Nanobody mutations against a bacterial HicB-like antitoxin

The target was a bacterial protein containing a HicB-like antitoxin domain, from a toxin-antitoxin system.

Target sequence: MNYLVIIEKVGKDYSAYLPDVPGCLAKGRTKEETLKNIKLSFNVHVQVLEEDGIQLPKPKTEAKYISV

Starting nanobody, numbered sequentially along the chain: QVQLVESGGGLVQAEGSLRLSCLVSGDYADFGIMGWYRQAPGKQREFVARIYSGGLTKYADSVRGRFTISKDNSKKTLYLQMGSLQPEDTAVYYCRLYAIENYWGQGTQVTVSS

Computed backbone of the complex, before any changes:
């Protein structure tokens, strides 16, 4: 199962979030660190959702580039 | 980093109400998942309520219908509105932020007298 990750440069750092998992956020000093951290944040979300008996949201967001 | 500070505890008569607050300090733009726990003397800390970033809530059976969890992102504050309080609700109440690290407040005492 694959979730889209949005990574943005914020000053010298990076932030990331999952559009399909609200509140699943991370920061890092590099893209690589930020991707590691978003995966850890996702694991926390999954654990809490399982404790609550709530189904994990299905991935539904896509990203596309267009030629202009 | 993130710090959590609870307030609003105190002494209240049975059937009374209290509103707890948890101020979140740090560089989070969104709180993610947050919750309230409580610990009565001689007992293990127990789950009370949880709120997700999208507003979905979960309650322990013992407080369902009496307590309401909410948040105000602009004030960086988590709330617990407690109604119909009973002596068994007496405990230290802790707020929690679910992150890669566990963040807990230091707690606020709620005492419900009969």
């Amino acid at each position: 199962m694959n979730y889209l990750v949005i990574i943005e440069k914020v000053g010298k750092d990076y932030s990331a979030y999952l559009p399909d998992v609200p509140g699943c956020l991370a920061k890092g000093r590099t893209k690589e660190e930020t991707l590691k951290n978003i995966k850890l944040s996702f694991n926390v979300h999954v654990q809490v959702l399982e404790e609550d008996g709530i189904q994990l949201p299905k991935p539904k967001t896509e990203a596309k580039y267009i030629s202009v | 980093q993130v710090q959590l500070v609870e307030s609003g505890g105190g002494l209240v008569q049975a059937e009374g109400s209290l509103r707890l607050s948890c101020l979140v300090s740090g560089d989070y733009a969104d709180f993610g998942i947050m919750g309230w726990y409580r610990q009565a003397p001689g007992k293990q800390r127990e789950f009370v309520a949880r709120i997700y970033s999208g507003g979905l809530t979960k309650y322990a059976d013992s407080v369902r219908g009496r307590f309401t969890i909410s948040k105000d992102n602009s004030k960086k504050t988590l709330y617990l509105q407690m109604g119909s309080l009973q002596p068994e609700d007496t405990a230290v109440y802790y707020c929690r932020l679910y992150a890669i690290e566990n963040y807990w407040g230091q707690g606020t005492q709620v005492t419900v007298s009969s």

All structures were predicted by computer, and every effect described was calculated from the modelled interface rather than measured.

The first trial, Ile33Asn+Tyr52Leu, lowered predicted affinity relative to the starting nanobody, which remained the working design. Ile33 in CDR1 had rested against the target's helical His45 and Val48. Tyr52 in CDR2 had packed against the target's Val48, Leu49, Asp52 and Ile54, hydrogen bonding to Asp52 and the Val48 backbone. The variant could not be placed reliably, and the two mutations' effects could not be separated.

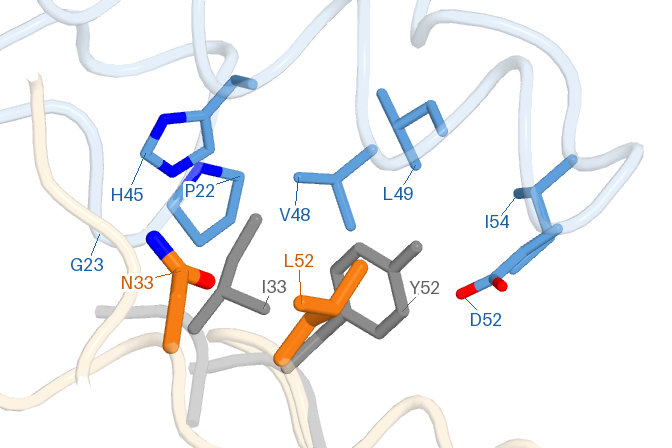
Ile33Asn+Tyr52Leu laid onto the earlier pose near target His45, Val48 and Asp52, with old side chains gray, new ones orange and target residues blue. Each close-up shows one of several predicted models, with close polar atoms joined by dashes; only those that persist from model to model count as bonds in the text.

With Arg50Asn in CDR2, predicted affinity fell. The arginine had lain against the target's Val48 and Asp52 and formed salt bridges with Glu51 and Asp52. Short, neutral asparagine probably could not serve this acidic patch, and the binding position became uncertain.

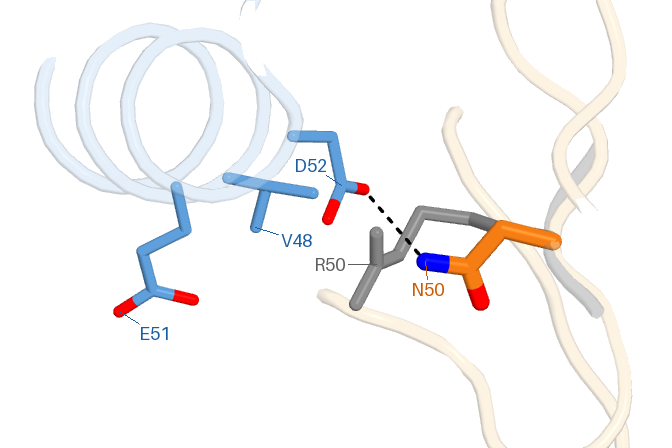
Arg50Asn with target Val48, Glu51 and Asp52.

Asp30Phe in CDR1 also gave lower predicted affinity. The aspartate had only grazed the target's Leu25, and phenylalanine found no lasting contact. The pose shifted: the nanobody's Ser53 gained a hydrogen bond to the target's Gly23 backbone, but Lys58 lost its bond to the target's Asp52 backbone and Ile100 left the target's Asn37.

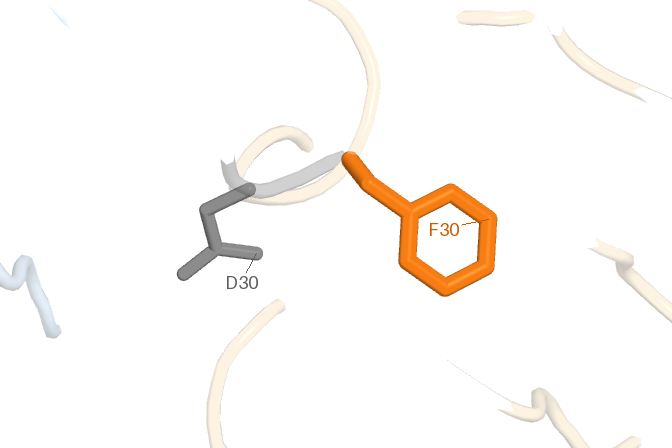
Asp30Phe, with the old binder laid onto the new pose and no target residue close enough to draw.

Predicted affinity fell sharply with Ile33Gly+Tyr52Asp, and no dependable pose emerged. Both side chains that had covered the target's Val48 were gone. Glycine offered nothing to pack with, and aspartate may have been repelled by the target's Asp52, though neither was tested alone.

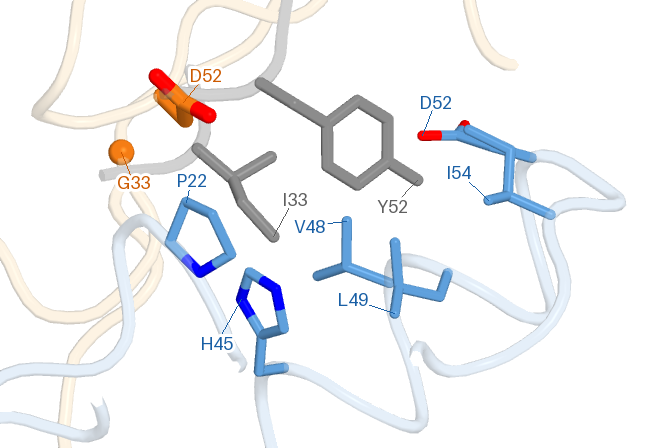
Ile33Gly+Tyr52Asp with target His45, Val48, Leu49 and Asp52.

Ser53Lys in CDR2 lowered predicted affinity. Serine had touched Pro22 of the target, whereas lysine lay against the neighbouring loop residue Gly23. A long, charged side chain may have suited this spot poorly, but the contacts gave no clear reason.

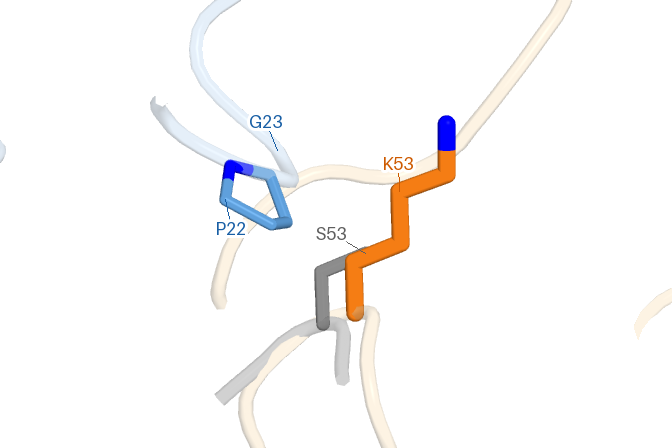
Ser53Lys with target Pro22 and Gly23.

For Tyr52Asn, predicted affinity was lower and the nanobody's placement was doubtful. Asparagine can form hydrogen bonds, but it probably lacked the reach and surface with which tyrosine had covered the target's Val48, Leu49 and Ile54.

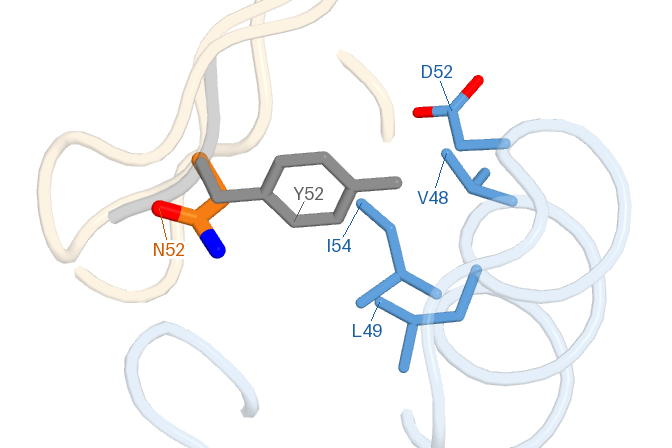
Tyr52Asn laid onto the earlier pose, with target Val48, Leu49, Asp52 and Ile54.

Lys58Tyr in CDR2 brought a fall in predicted affinity. Lysine had packed against the target's Asp52 and hydrogen bonded to its backbone. The bulky ring may have been hard to accommodate, although the model was too uncertain to show this.

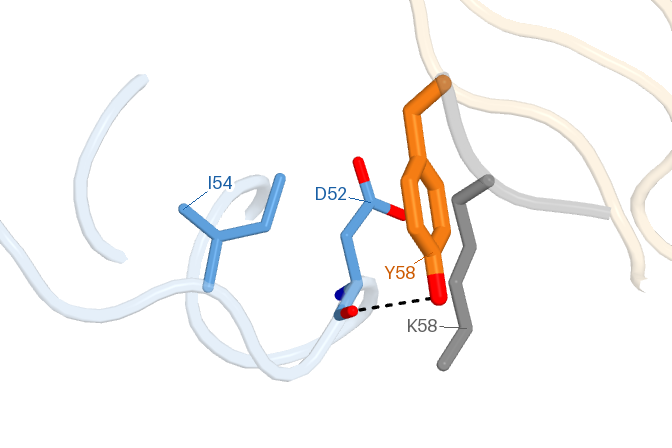
Lys58Tyr with target Asp52 and Ile54.

Ser53Pro+Tyr98Ala raised predicted affinity and became the working design. Position 53 moved from the target's Pro22 to Gly23. In CDR3, Tyr98 had packed against the target's Val48, while alanine only brushed Val44 and Val48. Elsewhere, the nanobody's Tyr28 settled against the target's Ala26 and Lys27 and hydrogen bonded to the Lys27 backbone, and Leu56 left the target's Ile54. A stiffer CDR2 or extra room beside CDR3 might have helped, but neither mutation could be credited alone.

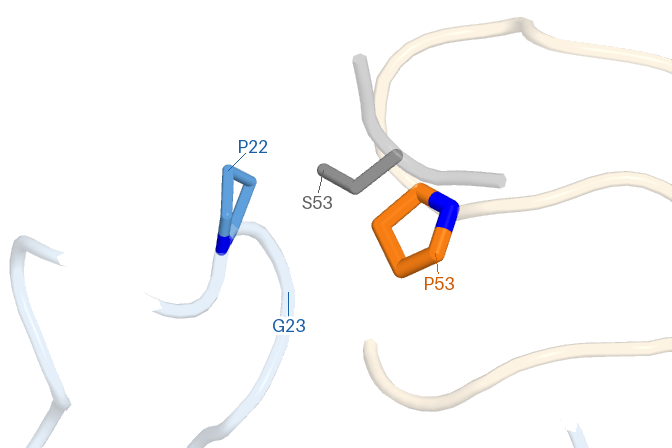
Ser53Pro with target Pro22 and Gly23.

Predicted affinity was lower with Tyr28Gln+Gly32Asp in CDR1. Glutamine kept none of the tyrosine's hold on the target's Ala26 and Lys27. Aspartate, replacing a glycine with no stable contact, merely skimmed the target's Gly23, Leu25, Ser41 and His45. The nanobody's Asp27 also lost its salt bridge to the target's Lys27, so the pair appeared to loosen CDR1 from this strand.

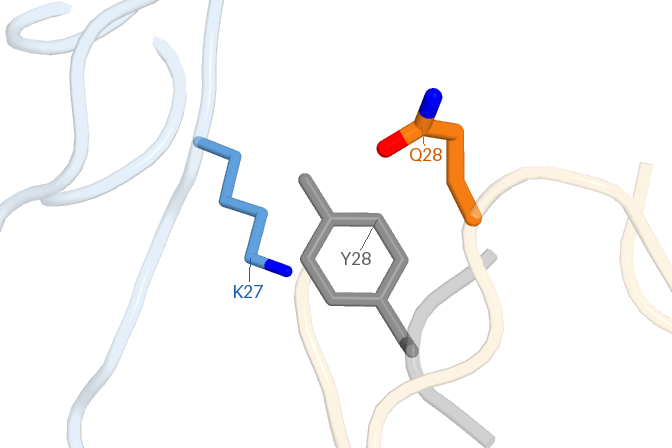
Tyr28Gln near target Lys27, with the old binder laid onto the new pose.

Ala99Tyr in CDR3 made predicted affinity rise and was carried forward. Alanine had made only glancing contact with the target's Leu40, Ser41 and Val44. Tyrosine packed against both Ser41 in the helix and Ala26 in the strand, and hydrogen bonded to the Lys27 backbone. The nanobody's Tyr28 gave up its matching contacts with Ala26 and that backbone, while Tyr52 gained the target's His45. The gain plausibly came from one side chain spanning helix and strand.

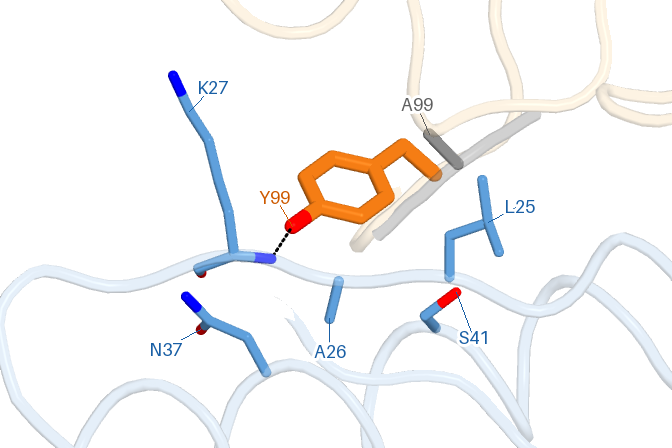
Ala99Tyr with target Ala26, Lys27 and Ser41.

Ile100Val in CDR3 left predicted affinity essentially unchanged and was not kept. Valine preserved the packing against the target's Asn37 and Leu40, and its backbone hydrogen bonded to Ser41. The nanobody's Asp27 added a backbone hydrogen bond to the target's Lys27, and Ala98 met the target's Val44, without net benefit. Either branched hydrophobic residue seemed adequate.

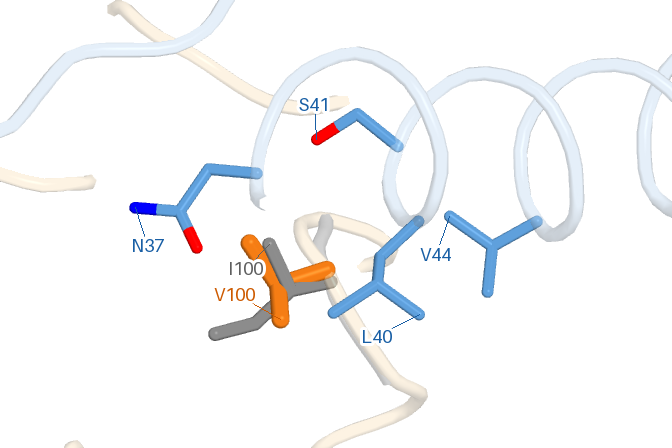
Ile100Val with target Asn37, Leu40 and Ser41.

Predicted affinity held level with Lys58His, so lysine stayed. By then Lys58 only packed against the target's Asp52, and histidine did likewise, suggesting that a full positive charge was unnecessary.

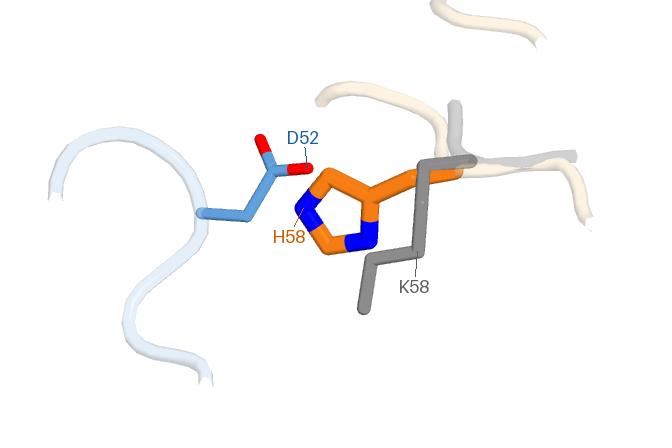
Lys58His with target Asp52.

Tyr52His lowered predicted affinity. Tyrosine had covered the target's His45, Val48 and Leu49 and hydrogen bonded to Asp52, whereas histidine scarcely reached His45. The nanobody's Lys58 gained a salt bridge to the target's Asp52, but Arg50 stopped packing against that residue and framework Tyr37 lost its hydrogen bond to the target's Glu51. A smaller, more polar ring was apparently no substitute.

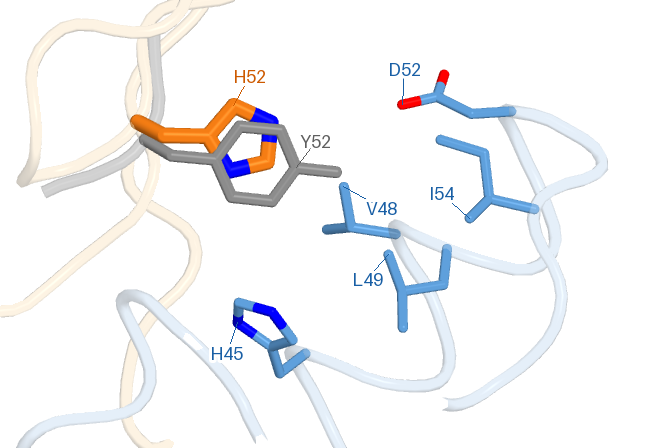
Tyr52His with target His45, Val48, Leu49 and Asp52.

Phe31Tyr in CDR1 made little difference to predicted affinity and was set aside. Both rings lay along the target's Leu25, Ala26 and Lys27, and the hydroxyl added no new contact.

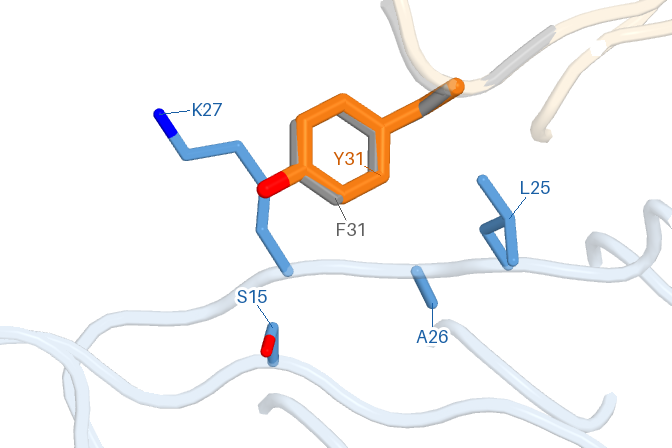
Phe31Tyr with target Leu25, Ala26 and Lys27.

With Lys58Ser, predicted affinity stayed about the same, and lysine was again retained. Serine exchanged packing against the target's Asp52 for a hydrogen bond to it, seemingly an even trade.

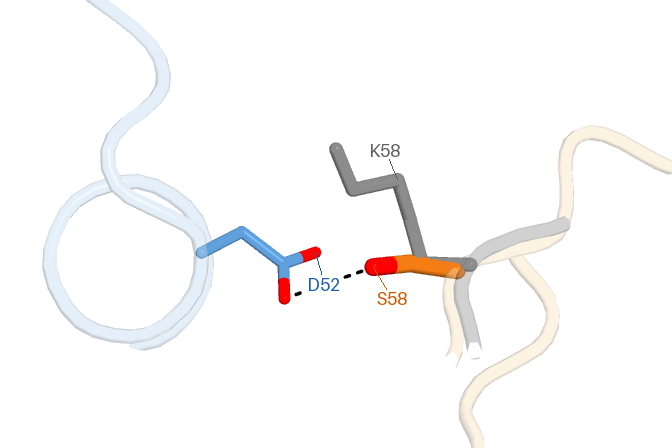
Lys58Ser with target Asp52.

Predicted affinity was higher with Ala29Phe in CDR1, which joined the working design. Neither residue touched the target consistently, so the contacts did not explain the result. An effect on the loop's shape was possible but unproven.

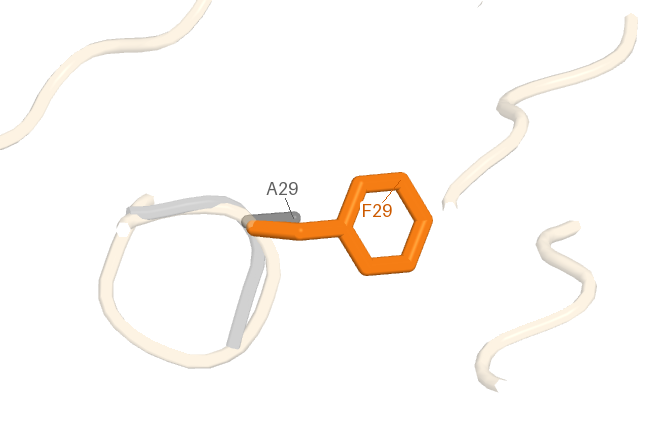
Ala29Phe, with no target residue close enough to draw.

Phe31Lys made predicted affinity fall steeply. Lysine still touched the target's Leu25, Ala26 and Lys27, just as phenylalanine had. The likely difference was chemical: a flexible, positive side chain had replaced a flat hydrophobic ring beside a leucine and another lysine.

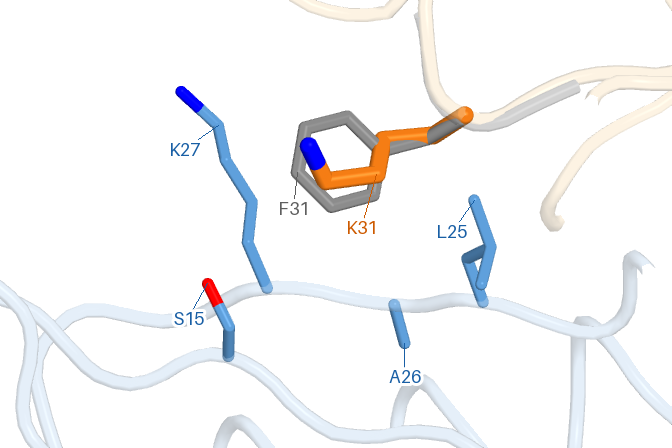
Phe31Lys with target Leu25, Ala26 and Lys27.

Phe31Tyr, now alongside Phe29, left predicted affinity much as it was and was not adopted. The ring kept its packing against the target's Leu25, Ala26 and Lys27 and added a hydrogen bond to Ser15, while the nanobody's Asp27 packed against Lys27. The ring appeared to matter more than the hydroxyl.

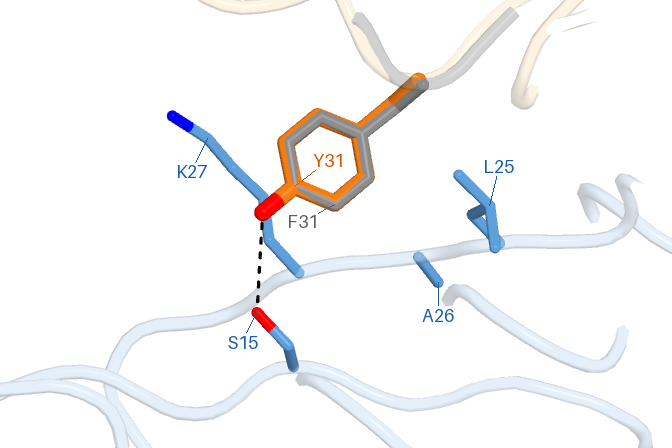
Phe31Tyr with target Ser15, Leu25, Ala26 and Lys27.

The best design overall carried Ala29Phe+Ser53Pro+Tyr98Ala+Ala99Tyr. Its predicted affinity was far higher than the starting nanobody's, and its interface was modelled with confidence.

Final sequence: QVQLVESGGGLVQAEGSLRLSCLVSGDYFDFGIMGWYRQAPGKQREFVARIYPGGLTKYADSVRGRFTISKDNSKKTLYLQMGSLQPEDTAVYYCRLAYIENYWGQGTQVTVSS

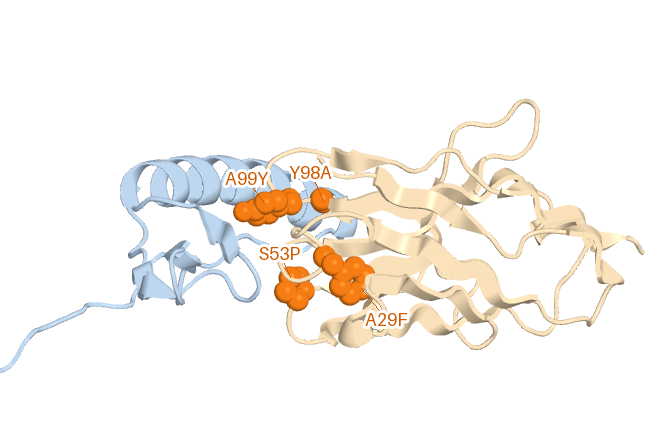
The final complex, with the target pale blue, the binder pale orange and side chains that differ from the start as orange spheres.

The predictions favored a binder that held both the target's Leu25 to Lys27 strand and its Asn37 to Asp52 helical face. The strand preferred an aromatic ring at nanobody position 31, with Asp27 pairing with the target's Lys27 and Tyr99 bridging to the helix. On the helix, the predictions favored tyrosine at nanobody position 52, arginine at 50 against the target's Glu51 and Asp52, and isoleucine or valine at 100. The nanobody's Ile33 also packed there, while Tyr37, Arg96 and Asn102 made polar contacts with the target's Glu51 or Gln47, though none was mutated alone. Phe29 was favored without a direct contact, Pro53 and Ala98 were supported only as a pair, and position 58 accepted lysine, histidine or serine. The predictions argued against lysine at 31 or 53, smaller residues at 52, asparagine at 50, phenylalanine at 30 and tyrosine at 58.